# Designing a minibinder against a Burkholderiales thioesterase domain

The target is a thioesterase domain-containing protein from Burkholderiales; the stretch modelled here may be one domain of it. Thioesterases as a class hydrolyse thioester bonds. The binder is a minibinder of 91 residues, built mostly from helices. All structures here are computed, and the reported binding changes are a model's predictions, not laboratory observations.

Target sequence: MKTDPILFDDFQPGVSMGEYEEVYDAQQARRWQSIFGSTAQEGANAAPEAASMAVVAMMRAYLHVVAPRPPGNVHARQQLQMHALPRLGESMRIAVTCAGKELRRERRYVDLRVRATGEGGRALFEGLLSLIWAA

Starting design: MSQKEQLRKIVKRMKKILKKINFDKKQQKLLNKLHKKLNEFEKDLVEEEVSDEELLEKYADVFNLFFQLLVDQGMDYDEVAELFEEEEEEE

The site is mostly greasy, with a polar rim. On the target's helices, Trp32, Ile35, Phe36, Pro48, Ala51, Val55, Val56, Met59 and Leu63 offer hydrophobic surface, while Arg31 and Arg60 add positive charge. Beside them, the strand residues His75 and Gln78 offer hydrogen-bonding partners. The binder covers this ground with helices 1, 3 and 4, and helix 2 reaches the strand side.

Each variant below is a swap made on the incumbent, the design to beat at that point. A variant that beats it takes its place. The starting design is the first incumbent.

## 1. A81E

Ala81 sits on the binder's helix 4, where its small side chain packs against the target's Arg31. The swap puts a longer, negatively charged side chain there.

The way I see it, A81E is a large predicted loss for binding, and the incumbent stays. The model no longer places the binder convincingly, so there are no new contacts to read. Opposite charge near Arg31 evidently isn't enough; the likely problem is the bulk and polarity of glutamate in a spot that holds alanine.

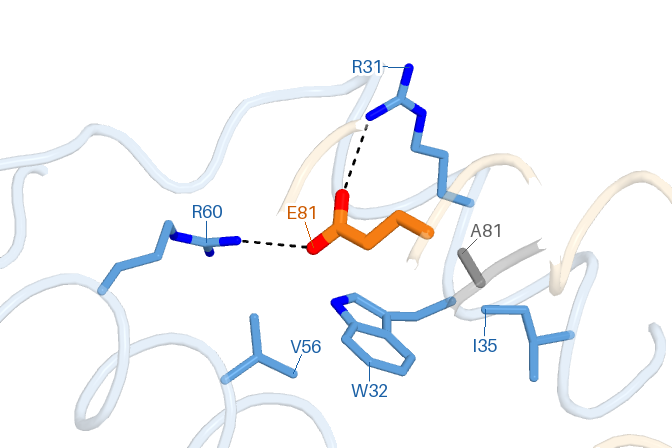
Close-up of A81E near target residues Arg31, Trp32, Ile35, Val56 and Arg60, with the old side chain gray, the new one orange and the target blue. Dashes in these pictures mark polar contacts in a single prediction; the text follows the consensus of the predictions, so the two can differ.

## 2. V71H

Val71, on helix 3 of the binder, packs on the target's Met59 and Leu63. The swap trades a greasy side chain for a polar aromatic one.

For binding to the target, V71H is predicted to be detrimental, and the incumbent stays. His71 still touches Met59 and Leu63, and the binder's Asn64 gains a hydrogen bond to the backbone of Gln78. Against that, Lys26 loses Val74, Leu30 loses His75 and Phe63 loses Val56. A polar ring probably suits the greasy Met59 and Leu63 less well than valine does.

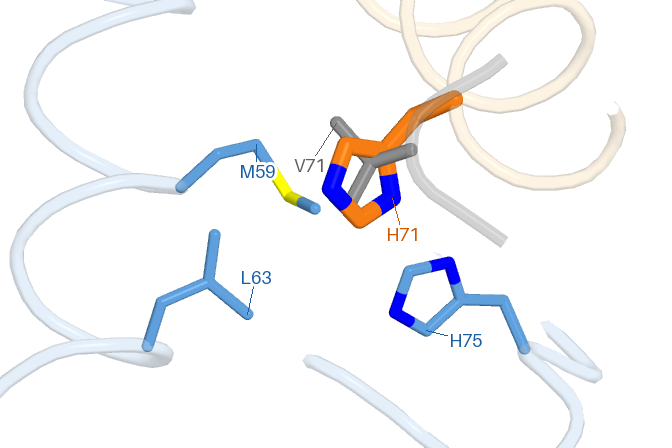
Close-up of V71H beside target residues Met59, Leu63 and His75.

## 3. D61L

Asp61 is on the binder's helix 3 and makes a hydrogen bond to the target's Gln78. Leucine is similar in size but has no polar group on its side chain.

In the event of D61L, affinity for the target will probably decrease by a large margin, so the incumbent stays. The modelled complex loses its confident placement, which leaves no contacts to compare. The plain inference is that leucine can't replace the hydrogen bond to Gln78.

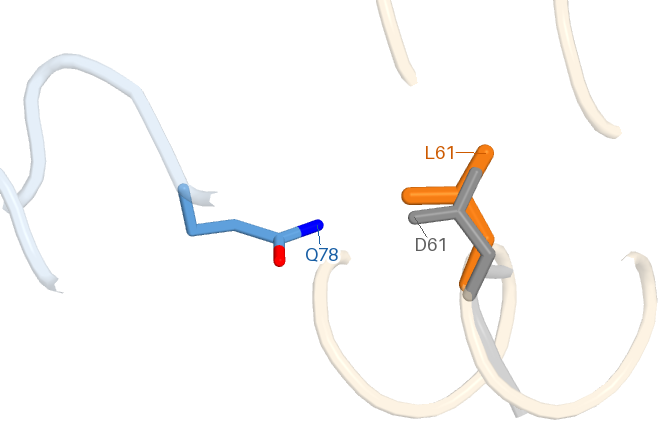
Close-up of D61L, with the variant laid onto the earlier design's pose, and target residue Gln78.

## 4. D78N

Asp78, on helix 4 of the binder, forms a salt bridge with the target's Arg31. Asparagine keeps nearly the same size and shape but drops the negative charge.

Per the model, D78N probably lowers affinity for the target substantially, and the incumbent stays. Asn78 does hydrogen-bond to Arg31. Elsewhere, Gln6 loses Phe36, Asn64 loses Leu80 and Leu65 loses Gln78. Since the hydrogen bond survives, the missing charge is the likeliest cause.

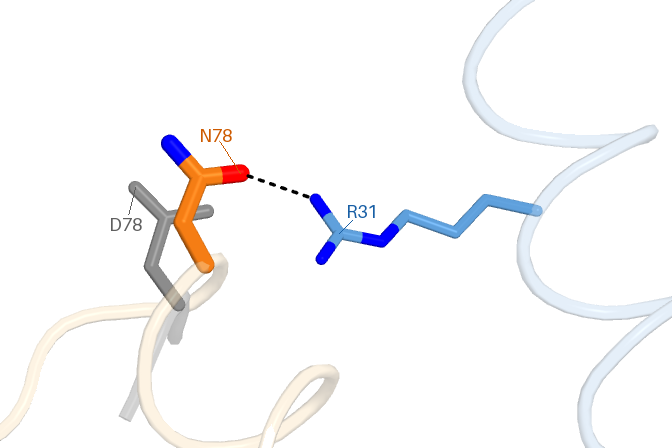
Close-up of D78N at target residue Arg31.

## 5. Y59H

Tyr59 lies on the binder's helix 3. It packs on the target's Phe36, Ala51 and Ser52, and also hydrogen-bonds to Ser52. Histidine is a smaller ring, still able to hydrogen-bond.

The way I see it, Y59H is a large loss for binding as predicted, and the incumbent stays. The model offers no trustworthy pose for the variant. Histidine's smaller, more polar ring probably fills this mostly greasy pocket less well.

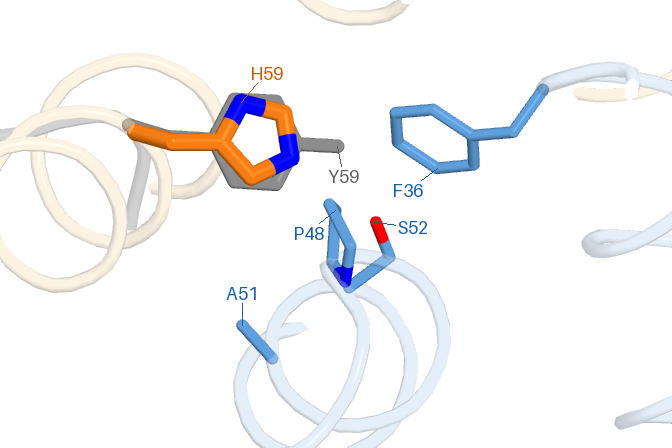
Close-up of Y59H, with the variant laid onto the earlier design's pose, near target residues Phe36, Pro48, Ala51 and Ser52.

## 6. Y59E

The same tyrosine is swapped again, with the same contacts at stake: Phe36, Ala51 and Ser52 on the target. Glutamate brings a negative charge and no ring.

For binding to the target, Y59E is predicted to be strongly detrimental, and the incumbent stays. Again the binder's placement can't be trusted, so its contacts go unread. A charged side chain with no ring is a poor match for Phe36 and Ala51, which fits the result for histidine too.

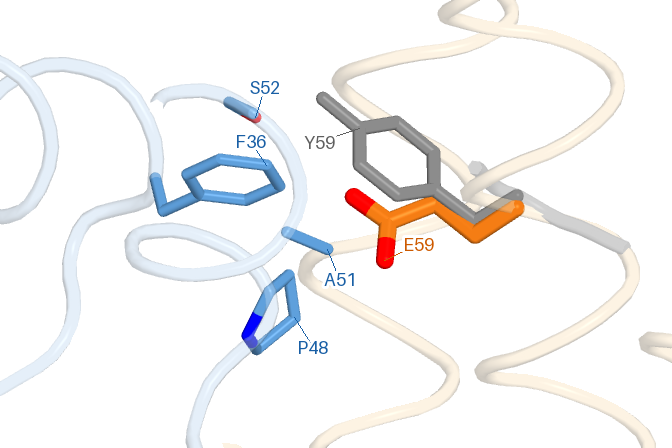
Close-up of Y59E, with the variant laid onto the earlier design's pose, near target residues Phe36, Pro48, Ala51 and Ser52.

## 7. M1F

Met1 is in the loop at the start of the binder, at the fringe of the interface, with only slight contact with the target's Phe36 and Gly37. The swap replaces it with a larger, aromatic side chain.

In the event of M1F, affinity for the target will probably decrease, and by a lot; the incumbent stays. The model loses confidence in the whole pose. The contacts don't explain why so marginal a position should matter this much.

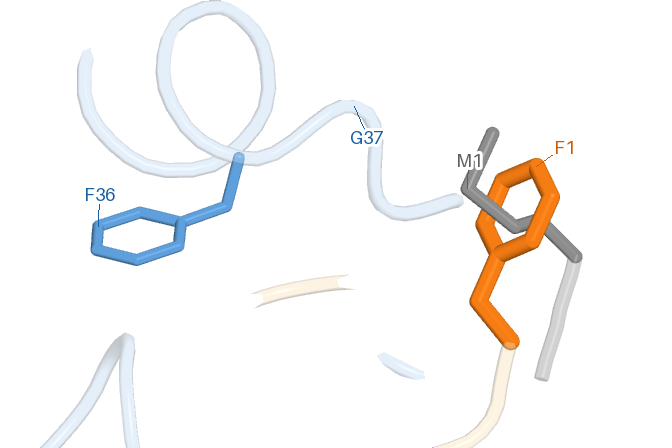
Close-up of M1F near target residues Phe36 and Gly37.

## 8. D72I

Asp72, on helix 3 of the binder, packs on the target's Val74 and His75. It also hydrogen-bonds to His75, through both that residue's side chain and its backbone. Isoleucine is greasy and uncharged.

Per the model, D72I probably lowers affinity for the target by a wide margin, and the incumbent stays. The binder shifts, and Ile72 holds no lasting contact with the target. Gln6 loses Phe36, Lys26 loses Val74 and Leu30 loses His75. Isoleucine's side chain can't hydrogen-bond, which probably costs the binder its hold on His75.

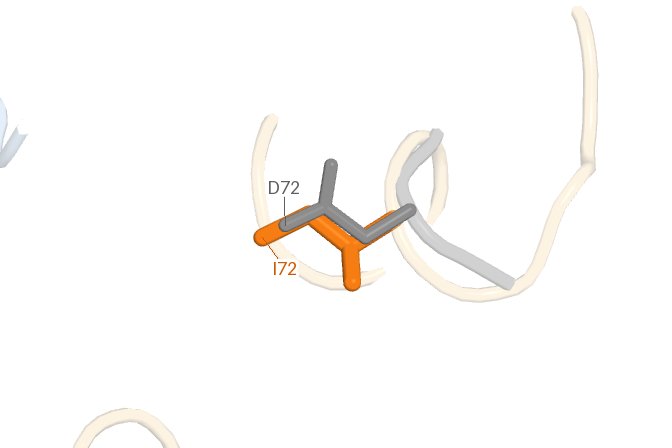
Close-up of D72I, with the old binder laid onto the new pose; no target residue is close enough to be drawn.

## 9. F67H

Phe67 is on the binder's helix 3, packed on the target's Val55, Val56 and Met59. Histidine keeps an aromatic ring but is smaller and more polar.

The way I see it, F67H is close to a non-event for predicted binding, and the incumbent stays. The binder shifts, and His67 keeps only Val56. Gln6, Lys26 and Leu30 lose Phe36, Val74 and His75 respectively, while Ile10 gains Trp32 and Pro48 and Arg13 gains Phe36. The new contacts on helix 1 may offset the losses.

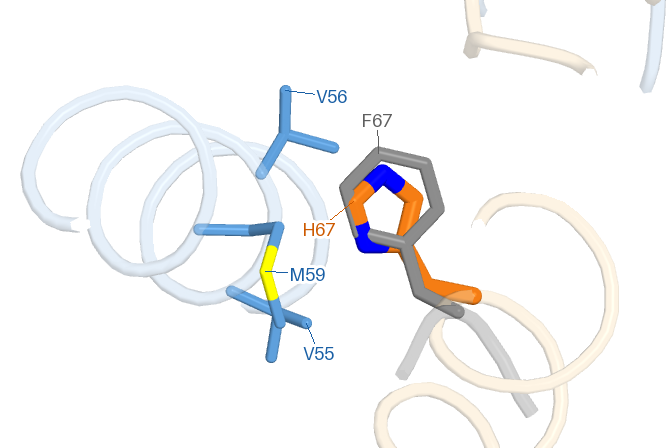
Close-up of F67H beside target residues Val55, Val56 and Met59.

## 10. L30A

Leu30, on helix 2 of the binder, packs on the target's His75. Alanine cuts that side chain back to a stub.

For binding to the target, L30A is predicted to be highly detrimental, and the incumbent stays. Ala30 keeps no steady contact, and the binder's Lys29 comes near Arg107, a like charge. Gln6 loses Phe36, Lys26 loses Val74 and Asn64 loses Leu80. The shorter side chain explains the lost His75 contact, but F67H loses that contact too at little cost, so it can't be the whole story.

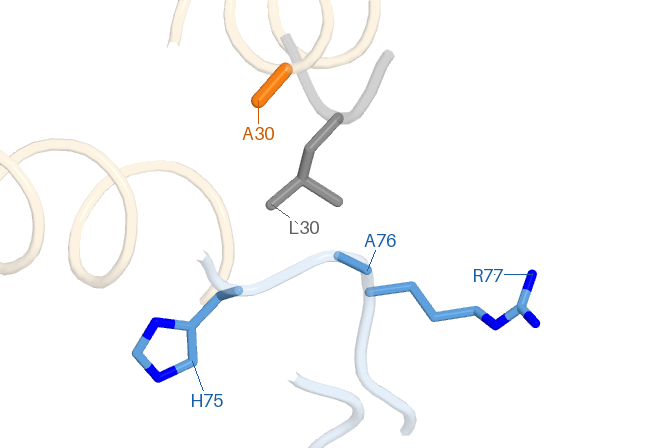
Close-up of L30A near target residues His75, Ala76 and Arg77.

## 11. Y77L

Tyr77, on the binder's helix 4, hydrogen-bonds to the target's Gln28 and Trp32 and packs on both, as well as on Met53, Val56 and Arg60. Leucine is smaller and purely greasy.

In the event of Y77L, affinity for the target will probably increase, and this variant becomes the incumbent. The binder shifts so that Leu77 packs on Arg31 and Ile35. Ile10 gains Trp32, while Arg13 and Ile17 gain Phe36; Gln6, Lys26 and Leu30 lose Phe36, Val74 and His75. Leucine suits greasy Ile35, and the fuller helix 1 packing probably helps as well.

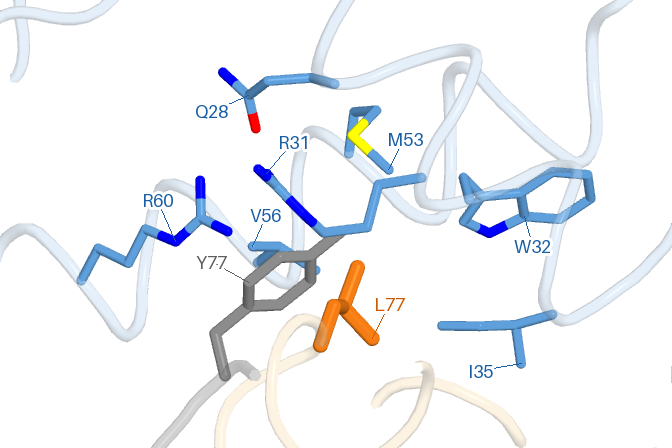
Close-up of Y77L among target residues Gln28, Arg31, Trp32, Ile35, Met53, Val56 and Arg60.

## 12. F63L

With Y77L in place, Phe63 on the binder's helix 3 packs on the target's Phe36, Ser52, Val55 and Val56. Leucine stays greasy but gives up the ring.

Per the model, F63L probably lowers affinity for the target sharply, and the Y77L design remains the incumbent. Leu63 reaches only Ser52 and Val55, while Tyr59 loses Ala51 and Phe67 loses Met59. Leucine is probably too small to cover what the phenyl ring covers.

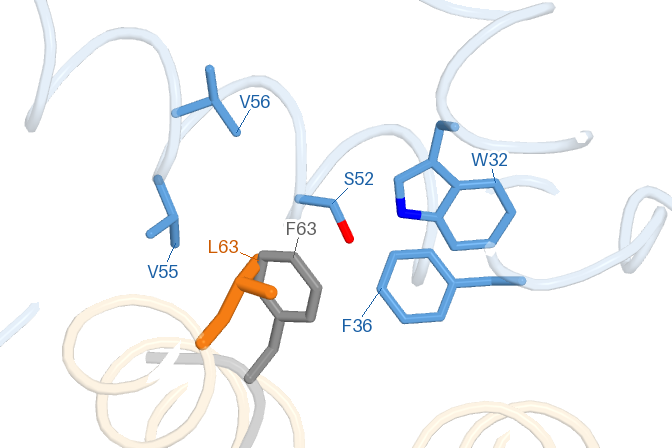
Close-up of F63L near target residues Trp32, Phe36, Ser52, Val55 and Val56.

## 13. L77K

This swap revisits position 77, where the incumbent's Leu77 packs on the target's Arg31 and Ile35. Lysine is longer and positively charged.

The way I see it, L77K is a large loss for binding by prediction, and the incumbent stays. Lys77 ends up near Arg60, another positive charge. Ile10 gains Pro48 and Gln68 gains a hydrogen bond to His75, but Ile17 loses Phe36 and Ala81 loses Ile35. Repulsion between like charges is the likely reason.

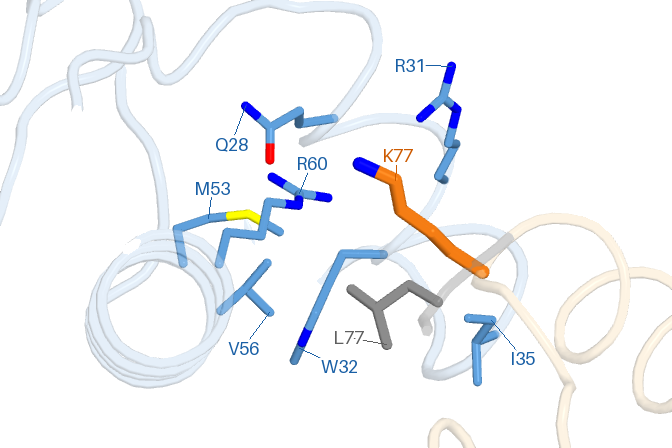
Close-up of L77K among target residues Gln28, Arg31, Trp32, Ile35, Met53, Val56 and Arg60.

## 14. Q3F

Gln3 is near the start of the binder's helix 1, only grazing the target's Ala44, Asn45, Ala47 and Pro48. Phenylalanine is larger, aromatic and greasy.

For binding to the target, Q3F is predicted to be beneficial. It joins Y77L, and the pair is now the incumbent. Phe3 packs on Pro48, and Asp72 gains packing and a hydrogen bond to His75. A greasy ring probably suits Pro48 better than a polar side chain does.

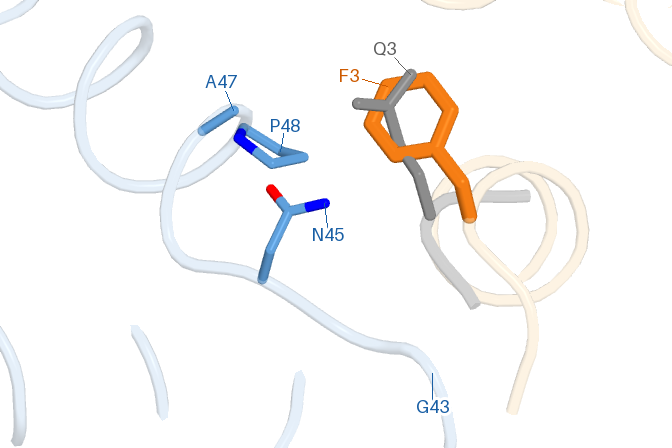
Close-up of Q3F near target residues Gly43, Asn45, Ala47 and Pro48.

## 15. A81E

The first swap returns on the new incumbent, where Ala81 packs on the target's Arg31 and also on Ile35.

In the event of A81E, affinity for the target will probably decrease heavily here too, and the incumbent stays. Once more the model can't settle on a pose. The earlier inference holds: glutamate is likely too large and polar for this spot, even beside an arginine.

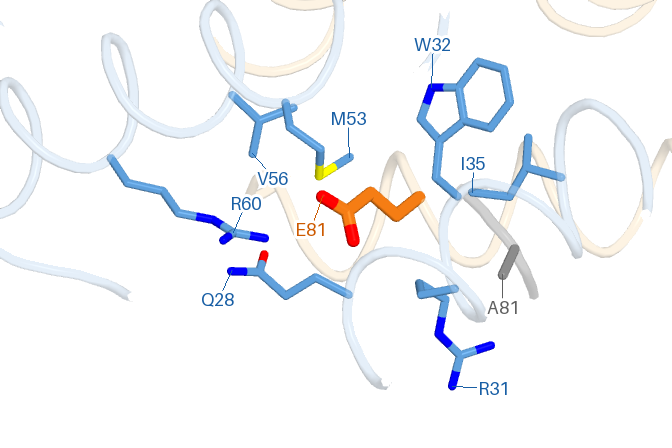
Close-up of A81E, with the variant laid onto the earlier design's pose, among target residues Gln28, Arg31, Trp32, Ile35, Met53, Val56 and Arg60.

## 16. F63A

Phe63 still packs on the target's Phe36, Ser52, Val55 and Val56. Alanine removes nearly all of that side chain.

Per the model, F63A probably lowers affinity for the target greatly, and the incumbent stays. Ala63 merely grazes Ser52 and Val55. Ile10 gains Pro48, and Met14 and Phe67 gain Phe36, but Phe67 loses Met59 and Asp72 loses His75. As with leucine, the smaller side chain probably leaves greasy surface uncovered.

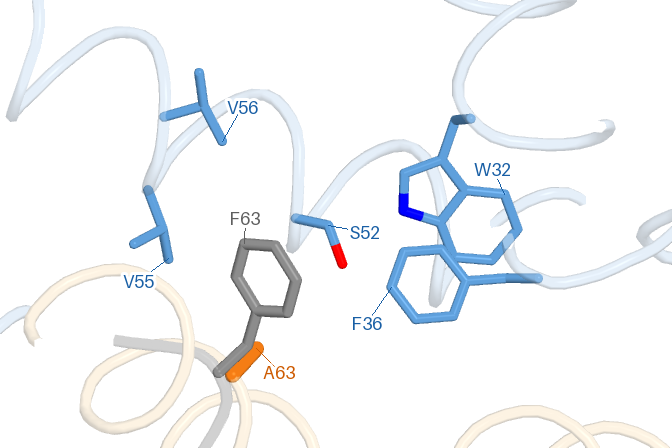
Close-up of F63A near target residues Trp32, Phe36, Ser52, Val55 and Val56.

## 17. R13L

Arg13, on the binder's helix 1, hydrogen-bonds to the backbone of the target's Ile35 and packs on Phe36. Leucine keeps some greasy bulk but loses the charge and the hydrogen bonding.

The way I see it, R13L is a large loss for binding, at least as predicted, and the incumbent stays. The binder shifts, and Leu13 hardly meets Ile35. Lys9 picks up a hydrogen bond to that backbone, Gln68 gains Met59 and Leu77 gains Trp32. However, Ile10 loses Trp32, and Ile17 and Phe63 lose Phe36. The lysine's bond apparently doesn't make up for losing arginine's.

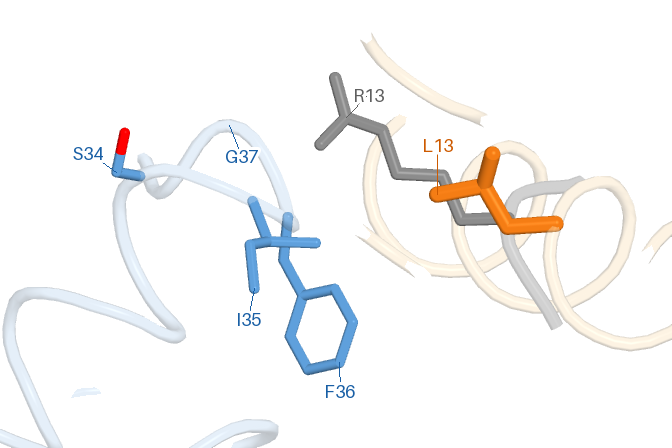
Close-up of R13L near target residues Ser34, Ile35, Phe36 and Gly37.

## 18. L56W

Leu56, on helix 3 of the binder, packs on the target's Ala47. Tryptophan is much larger, and aromatic.

For binding to the target, L56W is predicted to be detrimental, and the incumbent stays. Trp56 keeps Ala47 and adds Leu85, while Ile10 gains Pro48 and Phe84 gains Ile35. These contacts look like improvements, so they don't explain the result.

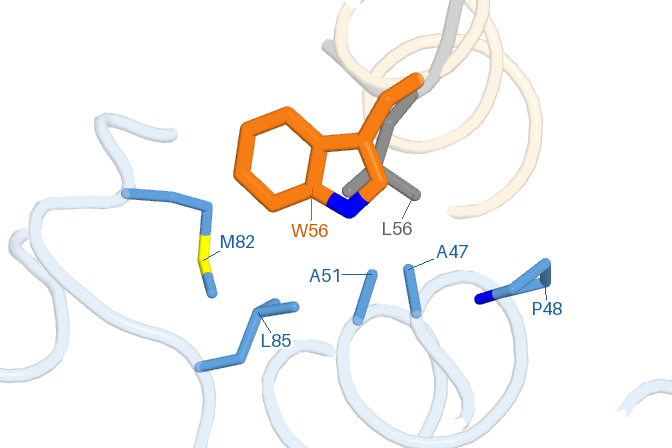
Close-up of L56W near target residues Ala47, Pro48, Ala51, Met82 and Leu85.

## The best design

The best design is the starting sequence with Y77L + Q3F. It is predicted to bind far better than the start, and its modelled interface is confident.

Final design: MSFKEQLRKIVKRMKKILKKINFDKKQQKLLNKLHKKLNEFEKDLVEEEVSDEELLEKYADVFNLFFQLLVDQGMDLDEVAELFEEEEEEE

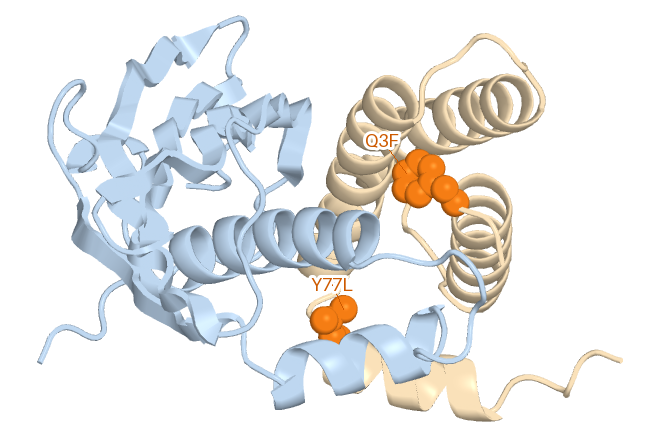
The whole final complex, with the target pale blue, the binder pale orange, and the side chains that differ from the start shown as orange spheres.

## What this target wants from a binder

The predictions favor a greasy core with well-placed polar contacts around it. At the centre, position 63 wants a full phenylalanine against Phe36, Ser52, Val55 and Val56, since both leucine and alanine fall far short. Position 59 wants tyrosine; neither histidine nor glutamate stands in for it. Position 71 favors valine over histidine beside Met59 and Leu63, whereas position 67 seems to tolerate histidine in place of phenylalanine.

On helix 4, position 77 favors leucine over tyrosine, and lysine does badly near Arg60. Position 81 should stay small: glutamate fails there in both designs tested. Negative charge belongs at position 78, where aspartate pairs with Arg31 and asparagine isn't an adequate substitute. On helix 1, phenylalanine at position 3 suits Pro48, and arginine at position 13 holds the backbone of Ile35.

Facing the strand, aspartates at 61 and 72 look valuable for reaching Gln78 and His75, though only greasy replacements have been tried. Leucine is favored over alanine at 30 and over tryptophan at 56, and methionine over phenylalanine at 1, but contacts account for these preferences only partly or not at all.

What to avoid, then, is trimming the central aromatics, placing positive charge near Arg60, or giving up a polar partner for a greasy side chain. Extra contacts alone are no guarantee either, as L56W shows.